# Refining a nanobody against a bacterial endonuclease

The target is an endonuclease from the bacterial candidate phyla, and the sequence used may be just one domain of it. The binder is a nanobody of 126 residues.

Target sequence: MYYVYILRSGSNNKYYIGYTSDLNQRIKSHNSGRNKSTKVGIPWKVVHNEQFEDKKSAWLREKQIKDYKGGEAFKKLINGGVA

Starting nanobody: QVQLQESGGGLVQAGGSLRLSCAASGNISSFINMGWYRQAPGKERELVASINITGVTAYADSVKGRFTISRDNAKNTVYLQMNSLKPEDTAVYYCAASTTTVIYRGGRPYVEYQYWGQGTQVTVSS

Modelled complex:
């Protein structure tokens, strides 16, 4: 199983989009301070996640969500909608 | 193994109130979606109320203004405050939870709850 996820920072309210095969381990990694791009925003909380059967579908979906550029489609996702 | 346990059901007179609780146990970091379903005899299971991790709620039309869903994310617990109860609210109430917002299969999105409680009986007498 593969997951596309959106995190929200508790410290700066920014969002992070990623994909993984192990969501729990990846969230722990972001919150451990090992990742330079997310270190400043610790602590991170998952606010949205999507499950996929295959890696390619998850990778394409992550790219699509990043391409929303925080616009209306993205806002729908983080408010519990589908976009 | 994640398990959901409902409590707070029982017998109550019409116009009365009950508060349902659902506690999760097991090794889980947090649920994205939690909710309450109910099933009356001879009827299909129906959504009563849902709440996501950011606090956005939805209610069935039949319970709006009478029922309130809330959650405690630190405890992985969801609550249903049921006021102004009517005989038609009589049902088995099920707690449901998911760690995913949506599941894609064959390119199509599905909303599914992964975890279900055993149910608690609510009976409202006239």
């Amino acid at each position: 199983m593969y997951y596309v996820y959106i995190l929200r920072s508790g410290s700066n309210n920014k969002y992070y989009i990623g994909y993984t095969s192990d969501l729990n381990q990846r969230i722990k990694s972001h919150n451990s301070g090992r990742n330079k791009s997310t270190k400043v925003g610790i602590p991170w909380k998952v606010v949205h996640n999507e499950q996929f059967e295959d890696k390619k579908s998850a990778w394409l979906r992550e790219k699509q969500i990043k391409d929303y550029k925080g616009g209306e489609a993205f806002k729908k996702l983080i408010n519990g909608g589908v976009a | 193994q994640v398990q959901l346990q409902e409590s707070g059901g029982g017998l109550v007179q019409a116009g009365g109130s009950l508060r349902l609780s659902c506690a999760a146990s097991g090794n889980i970091s947090s649920f994205i979606n939690m909710g309450w379903y109910r099933q009356a005899p001879g009827k299909e299971r129906e959504l009563v109320a849902s709440i996501n991790i950011t606090g956005v709620t939805a209610y069935a039309d039949s319970v709006k203004g009478r029922f309130t869903i809330s959650r405690d994310n630190a405890k992985n617990t969801v609550y249903l405050q049921m006021n102004s109860l009517k005989p038609e609210d009589t049902a088995v109430y099920y707690c449901a939870a998911s760690t995913t917002t949506v599941i894609y299969r064959g390119g199509r999105p599905y909303v599914e709850y992964q975890y279900w409680g055993q149910g608690t009986q609510v009976t409202v007498s006239s």

Residues are numbered sequentially along each chain, without an antibody numbering scheme. Every structure and outcome here comes from a prediction model, and none is a laboratory measurement.

The starting nanobody lies along a target strand running from V46 to F52. Its CDR3 pairs with that strand, with binder T101, V102 and Y104 making backbone hydrogen bonds to target N49 and Q51. Near the start of the strand, I32 of CDR1 rests on target V46, while I53 and T54 of CDR2 rest on target V47.

Each trial mutates the best design so far, called the incumbent, and is compared with it. Mutations always refer to the binder.

## Trial 1: T99S/T101S

Two CDR3 threonines each lose a methyl group. T99 makes a backbone hydrogen bond to target N49, and T101 packs against target H48 and bonds to the backbone of N49. If both mutations were made, binding would probably be greatly improved, so this variant becomes the incumbent.

The serines keep those contacts, and S101 adds a hydrogen bond to H48. A smaller, unbranched side chain may fit more easily where the two backbones meet, but this trial cannot divide the credit between the mutations.

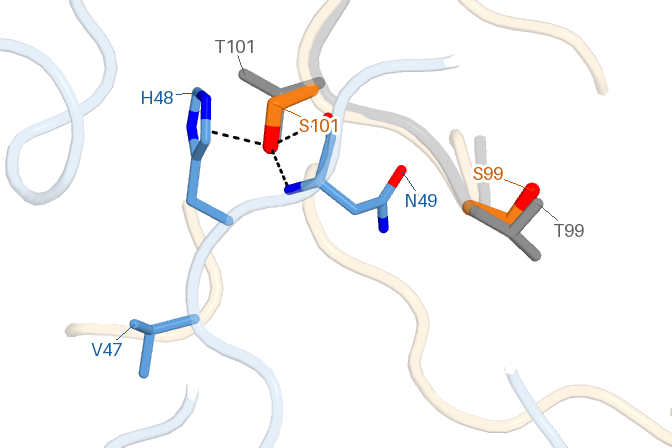
T99S and T101S beside target V47, H48 and N49, with old side chains in gray, new ones in orange and target residues in blue. These views use one predicted model apiece and draw its polar contacts as dashes; the discussion ignores those that don't recur across predictions.

## Trial 2: V56T

V56, in CDR2, packs against N79 on a target helix. When threonine is introduced here, predicted binding is essentially unchanged, and the incumbent stays.

T56 has much the same shape as valine but is more polar, and it only grazes N79. This contact appears to contribute little.

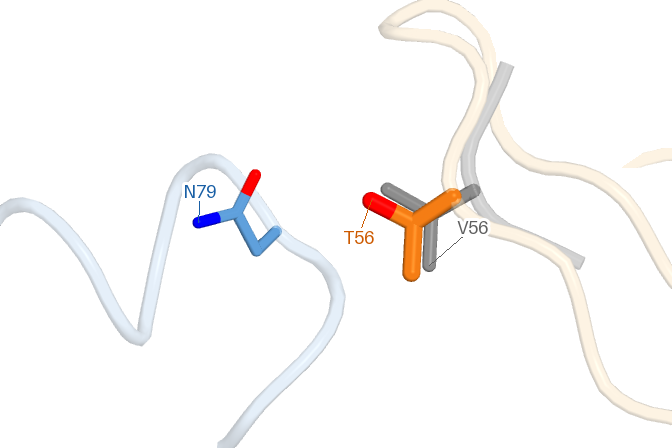
V56T shown with target N79.

## Trial 3: S101N

S101 packs against target H48, hydrogen-bonds to it, and also bonds to the backbone of target N49. The model says that asparagine here weakens the interface, so serine is kept.

N101 makes the same kinds of contact, but its neighbor V102 loses a backbone bond to target N49, and binder I53 leaves target K45. New contacts from binder R105 and G106 to target E53 do not compensate. The larger side chain may be disturbing the pairing of the strands.

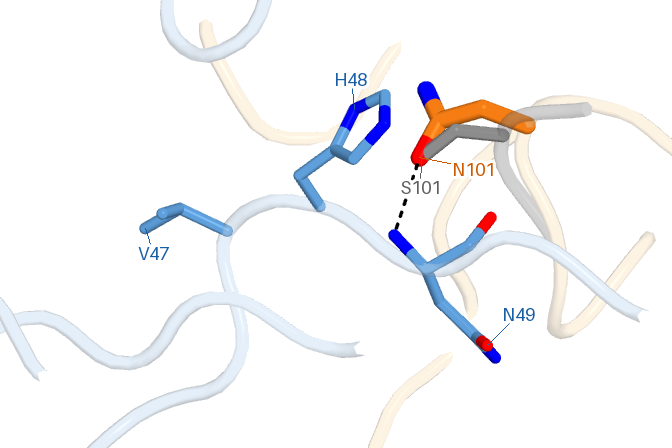
S101N shown with target V47, H48 and N49.

## Trial 4: I32D/V56T

In the incumbent, I32 of CDR1 packs against target V46 and V47, and V56 against target N79. The double mutant is predicted to be a far weaker binder and is set aside.

The model finds no reliable placement for it. Since V56T alone was neutral, I32D is the likely cause. A carboxylate pressed against valines would give up its surrounding water without finding a charged partner.

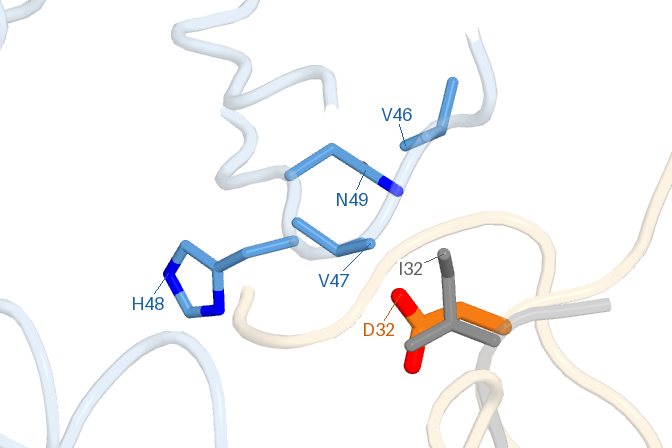
I32D shown with target V46, V47, H48 and N49.

## Trial 5: N52K/I53L

Both positions lie in CDR2, where N52 only brushes target I78, N79 and G80, and I53 packs against target K45 and V47. If these mutations were made, binding would probably be compromised, so neither is kept.

K52 packs against G80 and L53 keeps the partners of the isoleucine, but binder T54 loses its contact with V47. The loop may sit less snugly, though either mutation could be responsible.

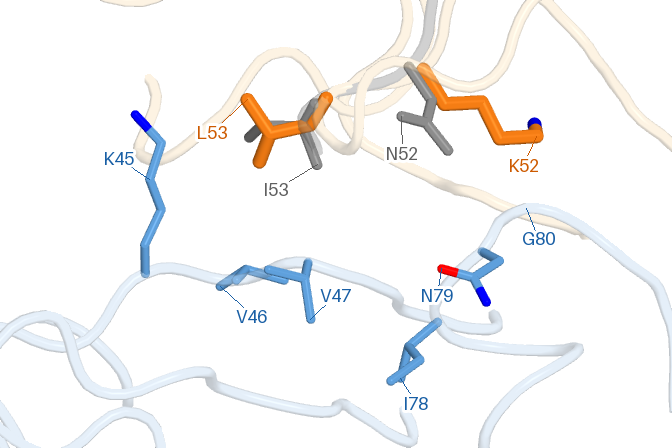
N52K and I53L shown with target K45 to V47 and I78 to G80.

## Trial 6: S101R

This trial returns to S101, which lies against target H48 and the backbone of N49. When arginine is introduced, predicted binding is severely weakened, and the incumbent stands.

The model can no longer place the nanobody with confidence. Taken with S101N, this suggests a tight space, in which an amide is already awkward and a long, charged side chain does not fit.

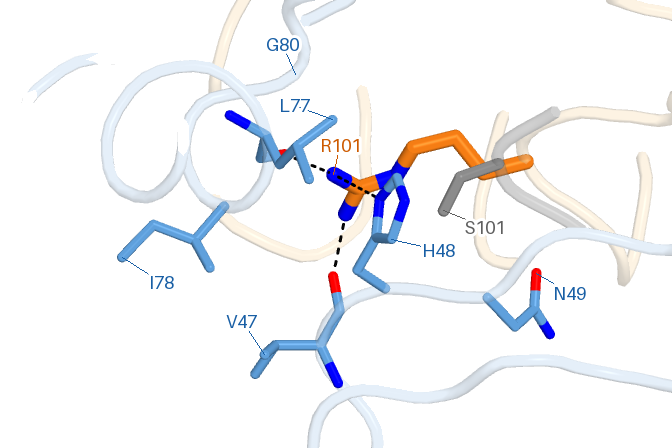
S101R shown with target V47, H48, N49, L77, I78 and G80.

## Trial 7: R105L

R105, in CDR3, makes only glancing contact with target E53, in the loop just past the strand. The model says that leucine here greatly weakens the interface, so arginine stays.

L105 packs against E53, and binder G106 gains a backbone hydrogen bond to it, so the contacts do not explain the loss. Arginine may offer a longer-range attraction to the glutamate, or it may support the shape of CDR3.

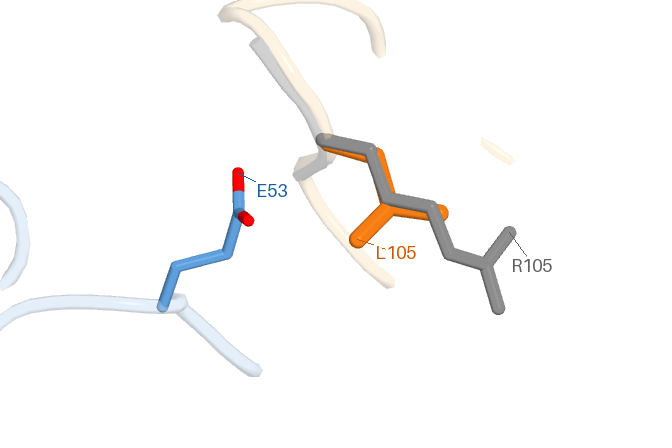
R105L shown with target E53.

## Trial 8: T54E/R105F

T54 of CDR2 packs against target V47, while R105 sits at the fringe of target E53. This variant is predicted to be a weaker binder than the incumbent and is dropped.

E54 keeps the V47 contact and forms a salt bridge with target R8. F105 packs against E53, and binder T100 loses contact with target N49. Removing the arginine is a plausible cause, given R105L, but T54E is never tried alone, so the value of its salt bridge is unknown.

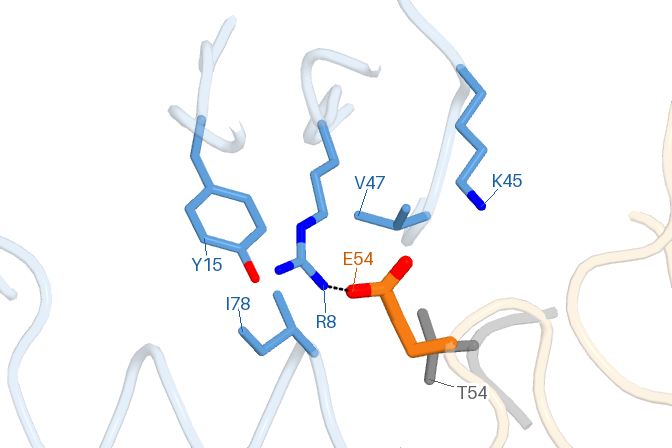
T54E shown with target R8, Y15, K45, V47 and I78.

## Trial 9: S99G

S99, in CDR3, reaches target N49 through a backbone hydrogen bond. If it were replaced by glycine, binding would probably be about the same, so the incumbent is retained.

G99 keeps the bond, which needs no side chain. In CDR1, S29 gains packing against target L23 and S30 bonds to the backbone of target V46, with no net benefit. The serine hydroxyl at position 99 seems dispensable.

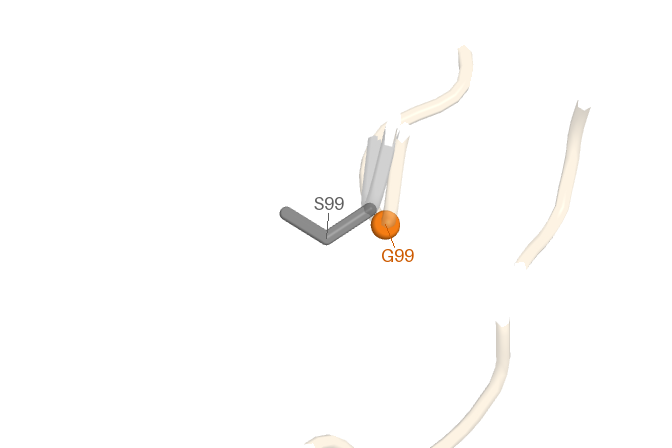
S99G, with no target residue near enough to be drawn.

## Trial 10: S30G/S101R

S30 of CDR1 scarcely reaches target V46, whereas S101 is bonded to target H48 and N49. When both mutations are introduced, predicted binding is drastically weakened, and neither is carried forward.

No dependable model of the complex emerges. S101R did the same alone, so it is enough to account for the result, and we learn little about S30G.

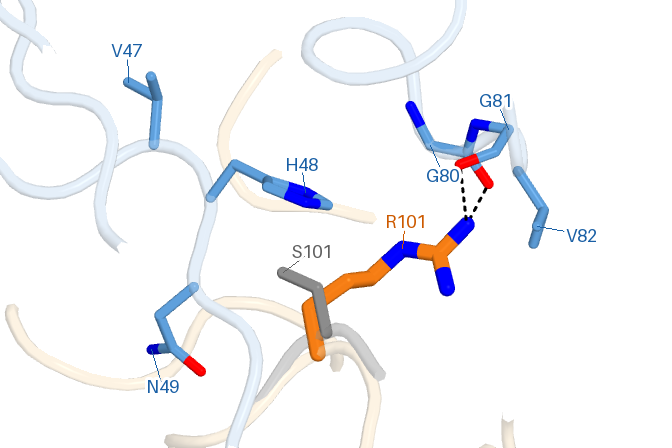
S101R shown with target V47, H48, N49, G80, G81 and V82.

## Trial 11: S29V

S29, in CDR1, packs against N24 on a target helix and hydrogen-bonds to it through both backbone and side chain. The model says that valine leaves the interface about as strong as before, so serine remains.

V29 keeps the backbone bond and packs against target L23, N24, I27 and V46. The added nonpolar contact may roughly offset the lost side-chain hydrogen bond.

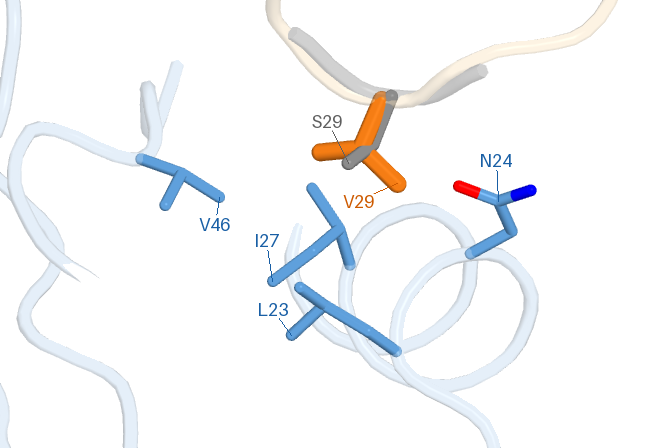
S29V shown with target L23, N24, I27 and V46.

## Trial 12: N52D/I53L

N52 lies loosely against target I78 to G80, and I53 rests on target K45 and V47. This variant is predicted to be a much weaker binder than the incumbent and is discarded.

The model cannot settle on a binding arrangement. Trial 5 shared I53L and lost less, so aspartate appears less suitable than lysine at position 52 in this setting. Nearby backbone carbonyls could be poor neighbors for a negative charge.

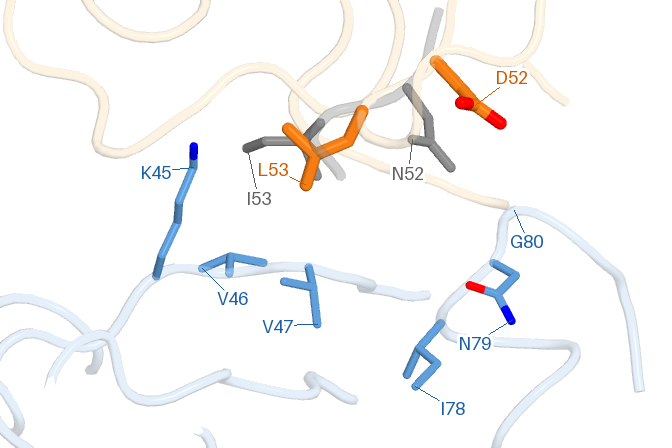
N52D and I53L shown with target K45 to V47 and I78 to G80.

## Trial 13: N52Y

Now N52 changes alone, from the same light contact with target I78, N79 and G80. If it were replaced by tyrosine, binding would probably be improved, and this variant becomes the incumbent.

Y52 packs against target V47, I78, N79 and G80, and hydrogen-bonds to target H48 and the backbone of V47. The uncharged ring seems to fill the space between strand and helix, with its hydroxyl able to meet polar groups there. Binder S101 gives up its hydrogen bond to H48 but gains a backbone bond to target N49, while binder T100 loses its packing on N49.

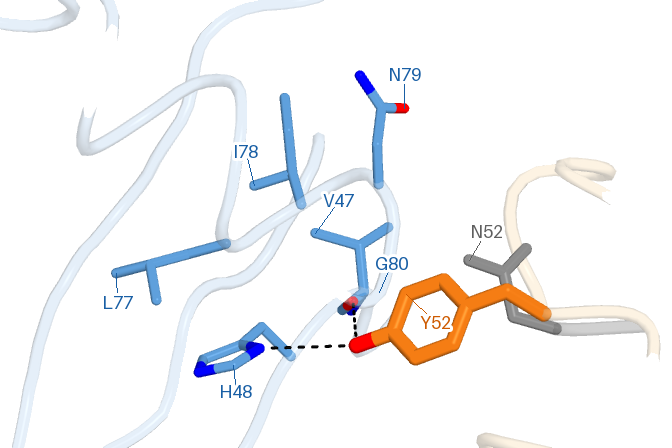
N52Y shown with target V47, H48 and L77 to G80.

## Trial 14: Y104F/V111P

In CDR3, Y104 packs against target E50 and F52 and pairs its backbone with Q51, while V111 only skims target V82. When these mutations are introduced, predicted binding is sharply weakened, so the incumbent holds.

F104 keeps the contacts of the tyrosine, and P111 has no lasting contact with the target. Binder P109 loses target V82, and S101 loses its newly gained bond to N49. Proline restricts the backbone and may reshape CDR3, but the missing tyrosine hydroxyl could also matter.

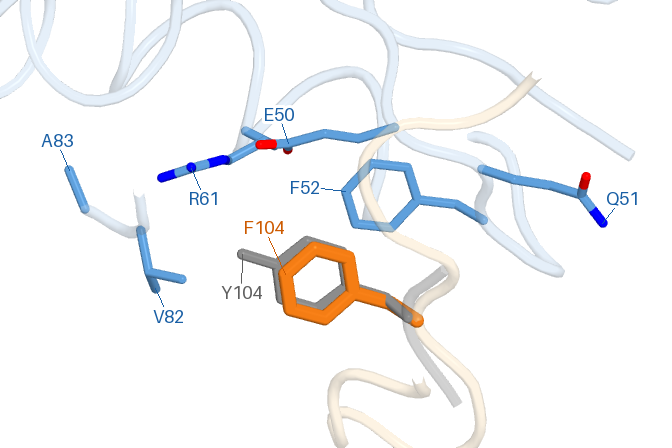
Y104F shown with target E50, Q51, F52, R61, V82 and A83.

## Trial 15: I32M/G106L

I32 of CDR1 packs against target V46 and V47, and G106 of CDR3 is only just in reach of target E53. The model says that the pair strengthens the interface, and both mutations enter the incumbent.

M32 keeps V46 and trades V47 for H48 and N49, suggesting that its flexible, nonpolar side chain reaches farther along the strand. L106 makes no consistent target contact, but it could influence the shape of the loop, so neither mutation can take sole credit.

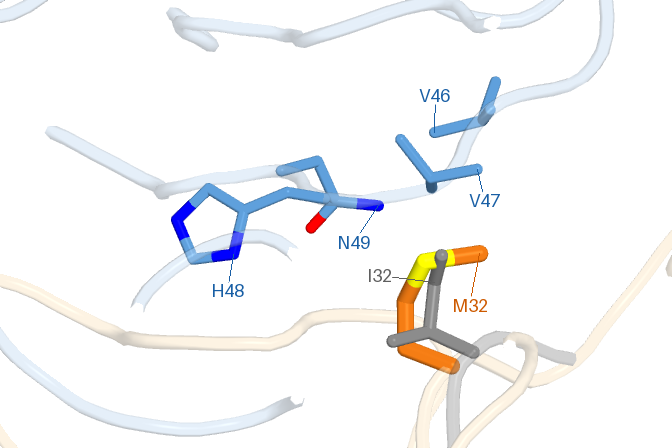
I32M shown with target V46, V47, H48 and N49.

## Trial 16: V102I

V102, in CDR3, pairs its backbone with target N49 and Q51 and packs against E50. This variant is predicted to be about as effective a binder as the incumbent, so valine stays.

I102 preserves those contacts and also reaches target H48 and V82. Both residues are branched and suit a strand, and the backbone pairing probably matters more than the extra packing.

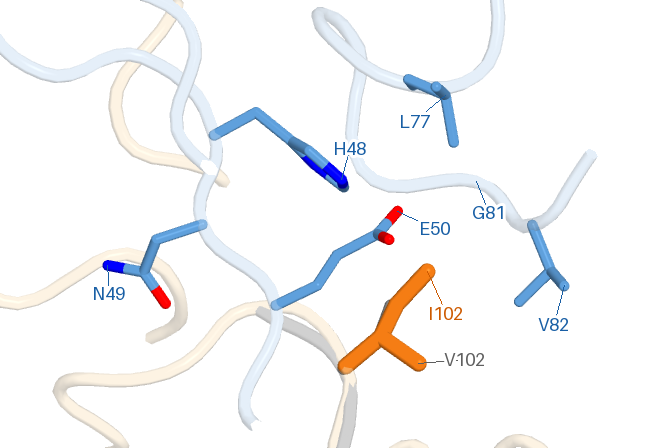
V102I shown with target H48, N49, E50, L77, G81 and V82.

## The resulting design

The best design is the incumbent from trial 15, carrying I32M/N52Y/T99S/T101S/G106L. It is predicted to bind far better than the starting nanobody, and its interface is modelled with confidence.

Final nanobody: QVQLQESGGGLVQAGGSLRLSCAASGNISSFMNMGWYRQAPGKERELVASIYITGVTAYADSVKGRFTISRDNAKNTVYLQMNSLKPEDTAVYYCAASSTSVIYRLGRPYVEYQYWGQGTQVTVSS

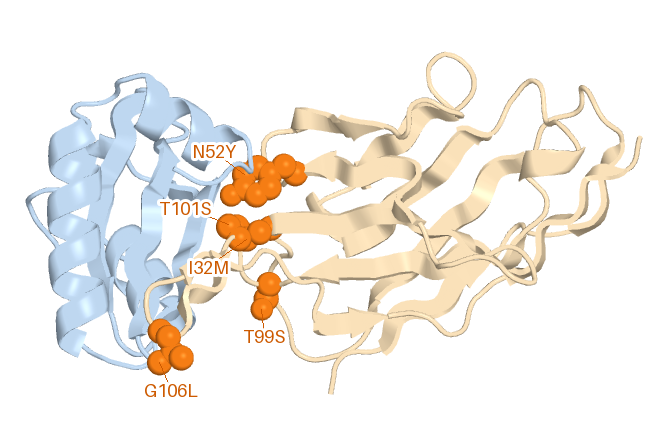
The whole final complex, with the target in pale blue, the binder in pale orange and side chains that differ from the start as orange spheres.

## What this target wants from a binder

The predictions favor a CDR3 that pairs with the target strand at N49 and Q51, through the backbones of binder positions 101, 102 and 104. Position 101 does best with a small side chain such as serine. Position 99 accepts serine or glycine, and 102 accepts valine or isoleucine. Y104 covers target E50 and F52, and R105 is worth keeping despite its slight contact.

Beside this pairing, the predictions favor tyrosine at binder position 52, bridging target V47 and H48 to I78 through G80, and a nonpolar residue such as methionine at 32, against target V46. Binder I53 and T54 complete the packing on V47, while positions 29 and 56 tolerate the swaps tried.

The models argue against larger side chains at 101, aspartate at 32 or 52, hydrophobic replacements for R105, and the Y104F/V111P combination. Extra contacts alone do not ensure better predicted binding, and the designs the predictions favor add them while keeping the strand pairing intact.